Nanobody mutants against a Methanococcus nitrogenase related protein

The target is a nitrogenase related protein from Methanococcus. The nanobody's site spans a helix, the neighbouring strands and nearby loops, where hydrophobic side chains lie among charged ones.

Target sequence: MKIAIPILDEKTVCSHFGKTPFFMIFEVNENNEIIGSKKVGNSPCHGAAHETEQGHGGQGPGSTVQTLLSEGVNAVVFVNMGQRSVNALASVVELYQTSLEDVDAVLKEVLSGNLTKLN

Starting nanobody: QLQLVESGGGLVQAGGSLRLSCTASGSAYRMGWFRQGPGKEREFVASIRWYNGSTYYVDSVKGRFTISRDNAKNTLYLQMNSLKSEDTAVYYCAATRRILPSGFDHWGKGTRVTVSS

Every structure and every change in binding here comes from computation, and nothing has been measured. Residues are numbered sequentially along each chain, not by an antibody scheme.

In the starting model, binder Y51 lies against target M24, F26, V103 and D104, and binder I99 against target I34, L107, K108 and L111. Binder Y29 and R49 also reach target D104, while binder R97 pairs its backbone with that of target I34. Each mutant is built on the working design, meaning the best nanobody so far, and its mutations are dropped unless stated otherwise.

With Y29→R/N52→E/I99→D, computed binding goes down sharply. The mutant cannot be placed reliably, so only the old contacts offer clues. Aspartate would put a charge among the hydrophobic neighbours of binder I99, and glutamate at 52 would sit near target E10. Either could be costly, as could losing the tyrosine.

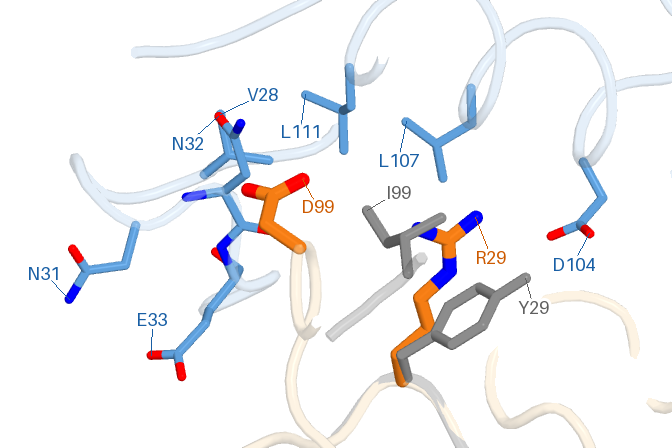
I99→D and Y29→R laid onto the earlier pose near target V28, D104, L107 and L111, with old side chains gray, new ones orange and target residues blue. These views use one predicted model apiece and draw its polar contacts as dashes; the discussion ignores those that don't recur across predictions.

G103→D sends computed binding up by a large margin, and this mutant becomes the working design. Neither residue makes a lasting contact with the target. Elsewhere, binder Y29 gains a hydrogen bond to target K108, and binder R30 is no longer close to that like charge. Binder I99 adds packing on target V28 and a backbone hydrogen bond with target N32. Replacing a flexible glycine may settle the loop that carries I99.

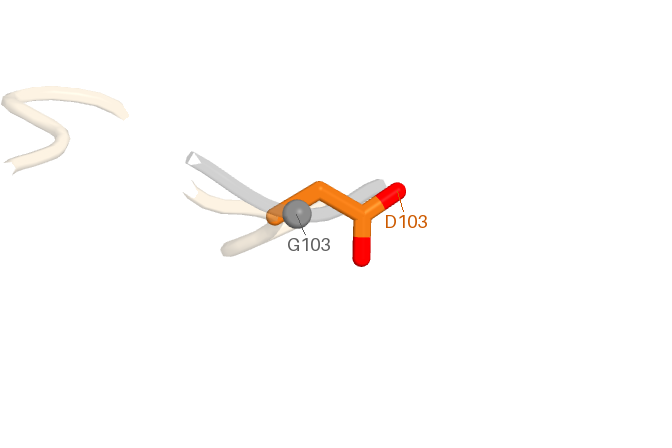
G103→D, with no target residue near enough to be drawn.

For S27→T/Y51→W/I99→P, computed binding goes far down. Threonine rests against target I35 but lacks serine's hydrogen bond to its backbone. Tryptophan gives up tyrosine's contact with target M24 and its hydrogen bonds to target D104. Proline, which has no backbone NH, loses the pairing with target N32 and no longer reaches target V28. The costs cannot be separated.

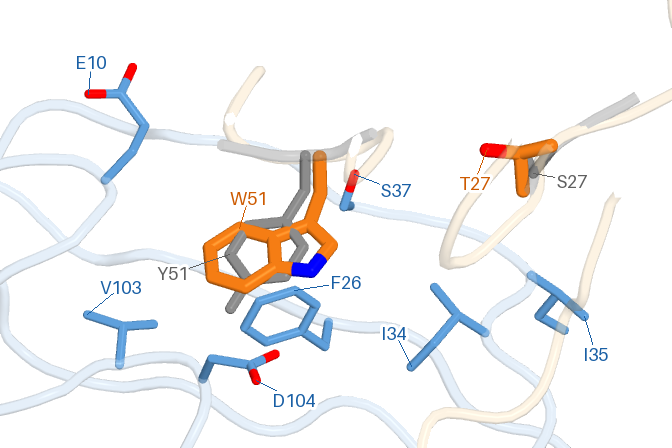
Y51→W and S27→T beside target F26, I35, V103 and D104.

R49→K/R98→H takes computed binding down steeply. Lysine keeps the salt bridge to target D104 without arginine's packing, while histidine gains a hydrogen bond to target E33, which binder R98 only grazed. The hydrogen bonds from binder S27 to target I35 and from binder Y29 to target K108 disappear, so the local gain seems outweighed by a poorer fit elsewhere.

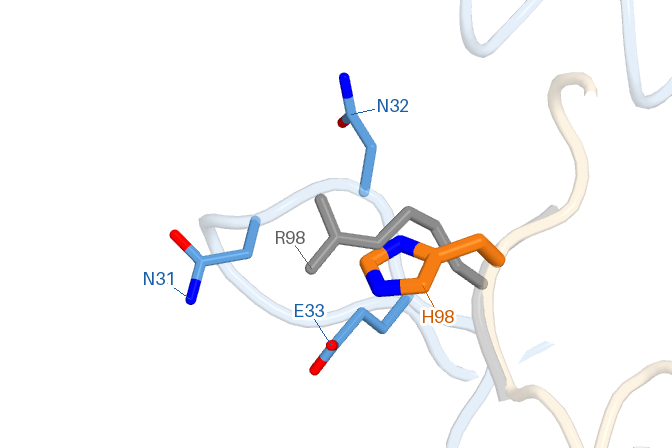
R98→H beside target N31, N32 and E33.

With S27→L/Y51→F, computed binding goes up, and both mutations enter the working design. Leucine trades serine's hydrogen bond for packing along target I34, I35 and G36, a stretch whose nonpolar character suits it. Phenylalanine keeps the ring's packing partners but cannot hydrogen-bond to target D104. Binder Y29 and L100 also gain packing on the target helix. This mutant alone does not show which mutation helps.

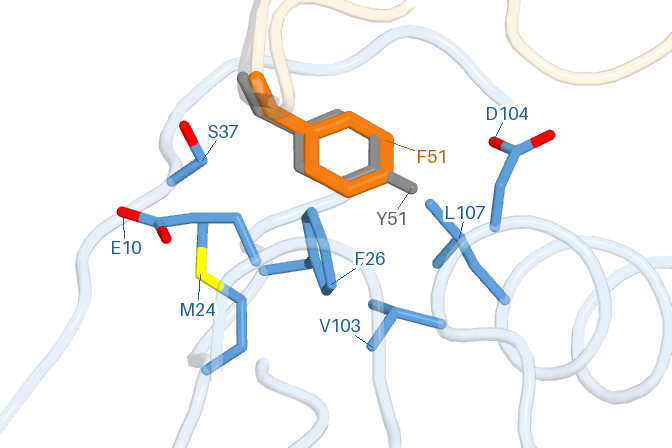
Y51→F among target M24, F26, V103 and D104.

L27→Y/N52→W brings computed binding down a long way, and the model finds no dependable placement. Binder L27 had lain along target I34 to G36, and binder N52 against target E10 and K11. One or both sites may lack room for a large ring.

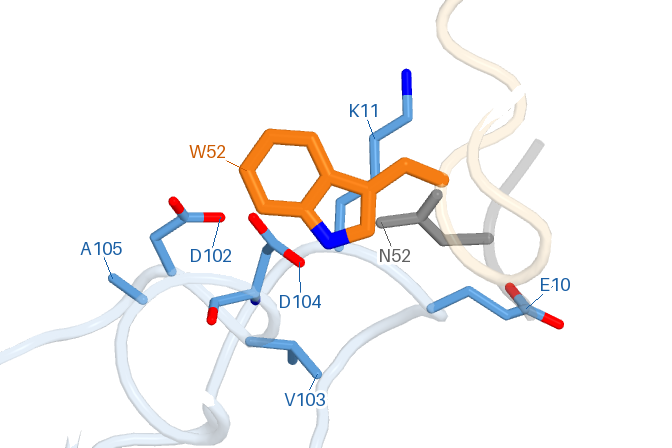
N52→W near target E10, K11 and D104.

In the L27→I/Y29→R/L100→I mutant, computed binding goes down heavily. Its position on the target is uncertain. Arginine would bring a positive charge near target K108, where binder Y29 had made a hydrogen bond. The isoleucines branch closer to the backbone than the leucines they replace and may also fit differently.

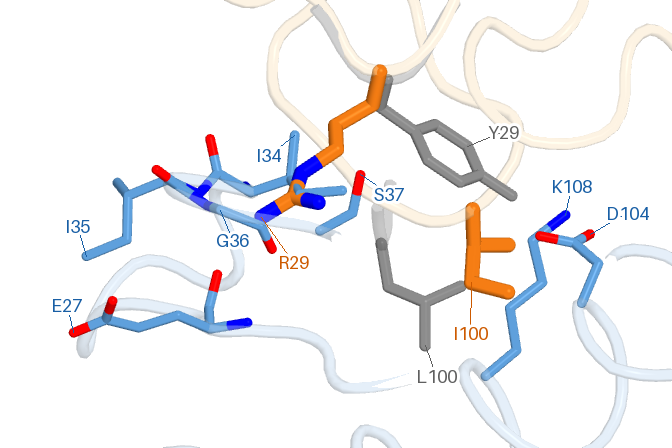
L100→I and Y29→R laid onto the earlier pose, with target I34, D104 and K108.

F51→N/N52→Y/L100→E drives computed binding far down. Asparagine loses the ring's packing on target M24, F26 and V103, and tyrosine at 52 only brushes target K11. Glutamate gives up leucine's contacts with target K108, L111 and S112. Binder W50 now meets target F26, but that apparently cannot make up for the lost hydrophobic packing.

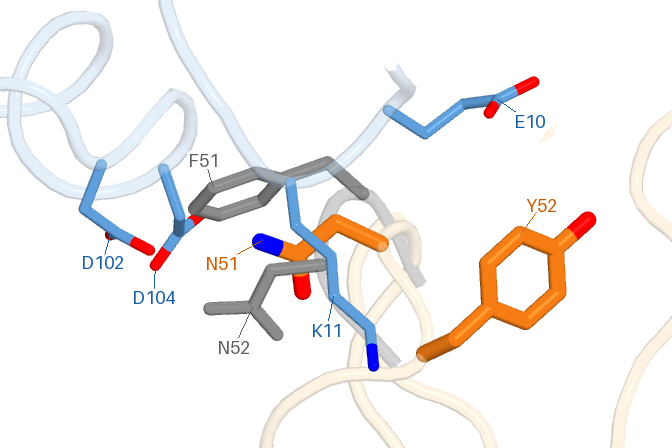
F51→N and N52→Y near target E10, K11 and D104, with the old binder laid onto the new pose.

After L27→S/R49→L/N52→T, computed binding is down by a wide margin. Serine hardly reaches target I34 to G36, leucine at 49 cannot form the salt bridge with target D104, and threonine keeps target K11 but not E10. Binder F51 also exchanges target M24 for L107. Each mutation removes something, so all may contribute.

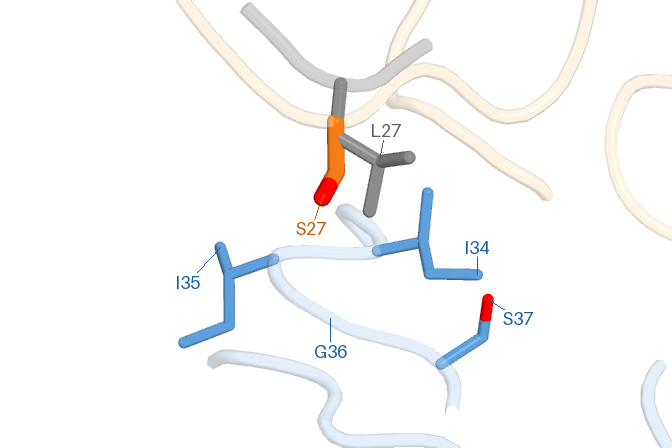
L27→S alongside target I34, I35, G36 and S37.

Y29→L/F51→H pulls computed binding down sharply, leaving no trustworthy arrangement to inspect. Leucine cannot make the hydrogen bonds that binder Y29 made to target D104 and K108. Histidine is smaller and more polar than phenylalanine, probably a poor match for target M24, F26 and V103.

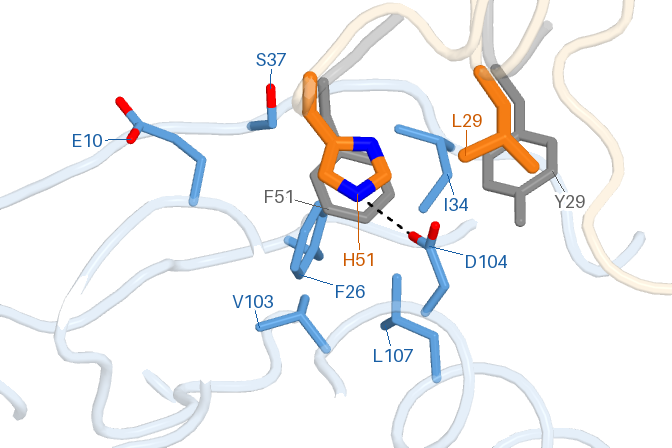
F51→H and Y29→L with target F26, I34, V103 and D104.

With F51→Y alone, computed binding stays about level, and the working design keeps F51. The hydroxyl restores hydrogen bonds to the side chain and backbone of target D104, while binder Y29 and L100 lose some packing on the helix. The new bonds may only repay the cost of taking the hydroxyl out of water. Since the rings perform alike, the earlier gain from S27→L/Y51→F probably comes from the leucine.

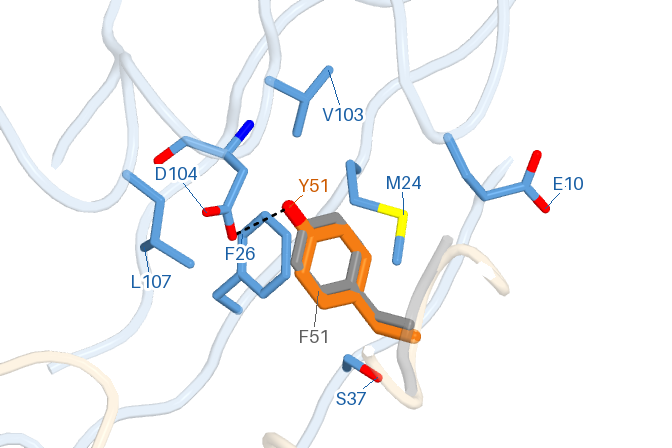
F51→Y among target M24, F26, V103 and D104.

For Y29→F/R97→F/I99→T, computed binding goes down greatly, and the complex is too uncertain to read. On chemical grounds, the mutations remove the hydroxyl that binder Y29 offered target D104 and K108, the charge that binder R97 paired with target E33, and part of the nonpolar surface of binder I99.

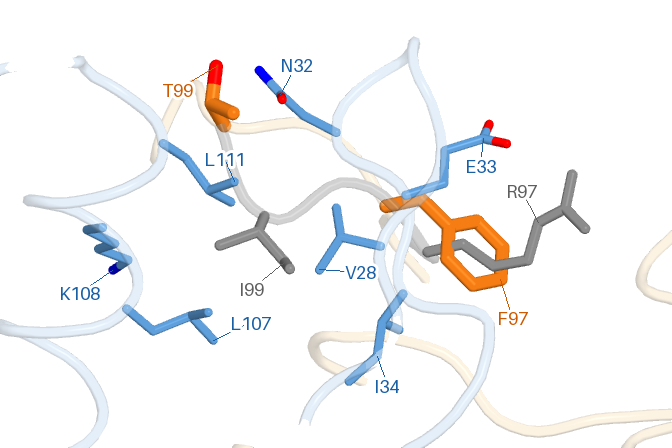
I99→T and R97→F laid onto the earlier pose, near target E33, I34, L107 and L111.

L100→F on its own sends computed binding far down. The backbone hydrogen bond to target N32 and the contact with target S112 survive, but packing on target K108 and L111 is lost. Both side chains are hydrophobic, so shape is the likely issue: the flat ring seems unable to nestle against the helix as leucine does.

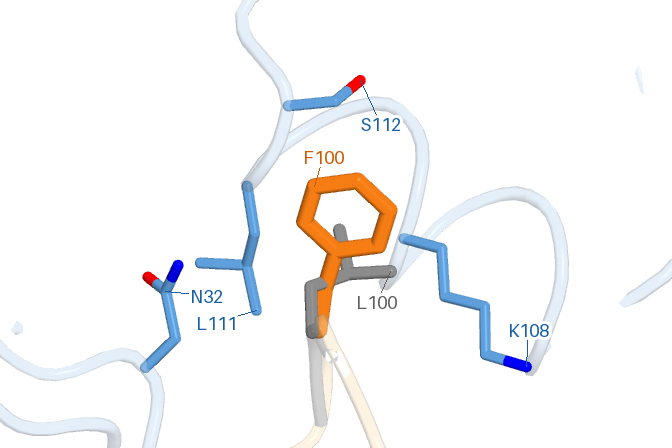
L100→F beside target N32, K108, L111 and S112.

With S54→Y/R97→N, computed binding goes down steeply. Tyrosine settles against target K11, which binder N52 lets go. Asparagine preserves the backbone pairing with target I34 but loses the salt bridge to target E33, and binder Y29 loses its hydrogen bond to target K108. The missing charge pair is a plausible cause, though it is not tested alone.

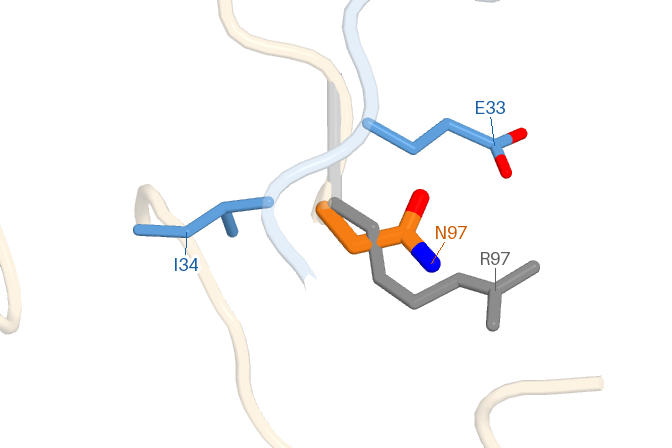
R97→N next to target E33 and I34.

A28→L/F51→L/R98→H moves computed binding a long way down, with no convincing placement on the target. Binder A28 and R98 had made only glancing contact, whereas binder F51 had covered target M24, F26 and V103. Loss of the ring is therefore a suspect, but the other mutations cannot be cleared.

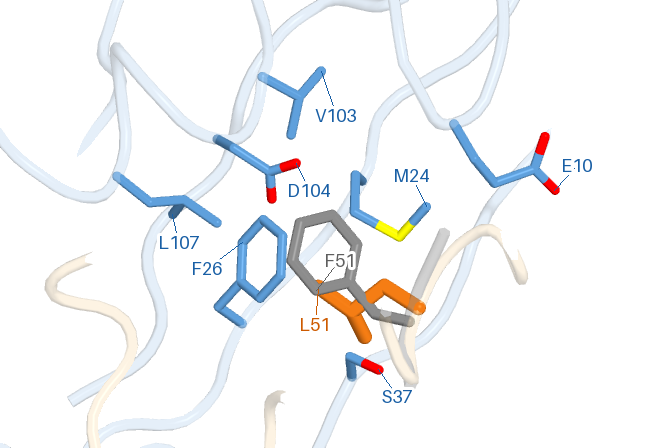
F51→L among target M24, F26, V103 and L107.

Under R98→M/I99→V/L100→N, computed binding goes down heavily. Methionine gains packing on target N32 and E33, but the shorter valine no longer reaches target V28 or I34, and asparagine loses leucine's hold on the helix. Binder R49 and F51 lose some packing too. The backbone hydrogen bonds to target N32 persist, which suggests that they are not enough without well-fitted side chains.

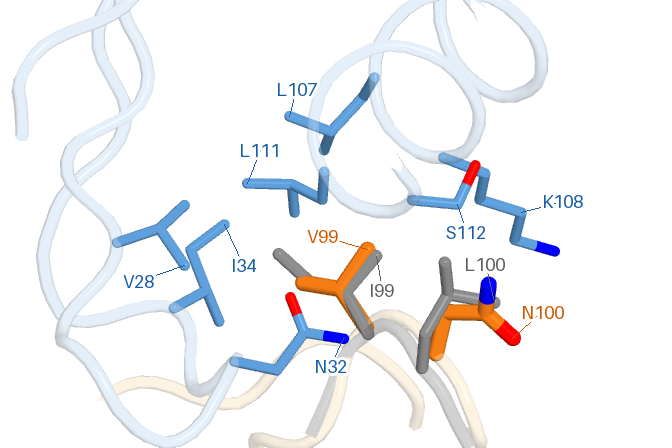
I99→V and L100→N with target V28, N32, I34, L107 and L111.

F51→Y/P101→S/S102→E takes computed binding up, and all three mutations join the working design. Tyrosine again hydrogen-bonds to target D104, while binder positions 101 and 102 have no persistent target contact before or after. Binder Y29 shifts its packing from target K108 to I34, and binder L100 trades its hydrogen bond to target N32 for packing. Because F51→Y alone made little difference, the loop mutations probably contribute, perhaps by altering the loop's shape. The contacts do not settle how.

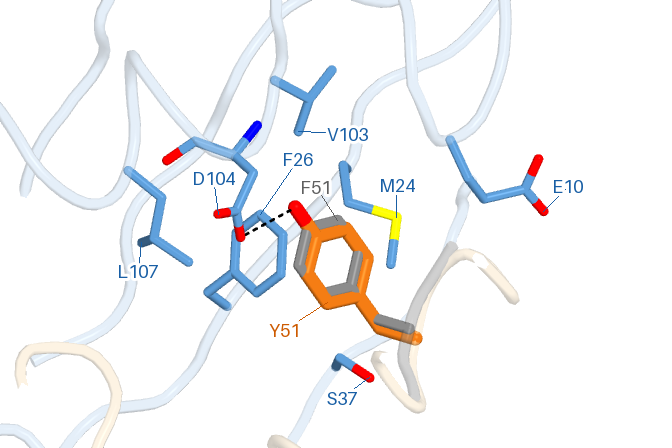
F51→Y with target M24, F26, V103 and D104.

This mutant is the best design overall, with computed binding far above that of the start. It carries S27→L/P101→S/S102→E/G103→D, and position 51 is back to its starting tyrosine.

Final nanobody: QLQLVESGGGLVQAGGSLRLSCTASGLAYRMGWFRQGPGKEREFVASIRWYNGSTYYVDSVKGRFTISRDNAKNTLYLQMNSLKSEDTAVYYCAATRRILSEDFDHWGKGTRVTVSS

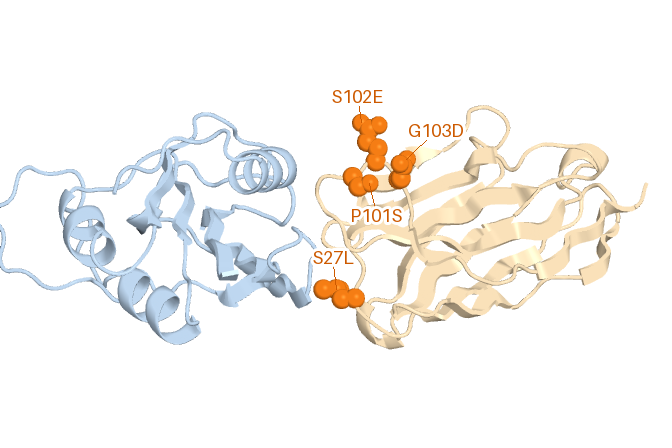
The whole final complex, with the target pale blue, the binder pale orange and side chains that differ from the start as orange spheres.

The predictions favor a binder with closely fitted hydrophobic side chains: leucine at 27 along target I34 to G36, phenylalanine or tyrosine at 51 over target M24, F26 and V103, isoleucine at 99 among target V28, I34, L107 and L111, and leucine at 100 against the target helix. Around these, the preferred designs keep binder Y29 hydrogen-bonded to target D104 and K108, binder R49 and R97 paired with target D104 and E33 respectively, and the small binder N52 beside target E10 and K11. They also keep backbone pairing with target N32 and I34. Away from the contact surface, the predictions favor aspartate at binder 103 and, less certainly, serine and glutamate together at 101 and 102.

The clearest thing to avoid is phenylalanine at binder 100. The other warnings come from combined mutations and are less sure: polar residues at binder 99 or 100, proline or valine at 99, anything tried at 51 besides phenylalanine and tyrosine, large rings at 52, and replacing binder Y29, R49 or R97.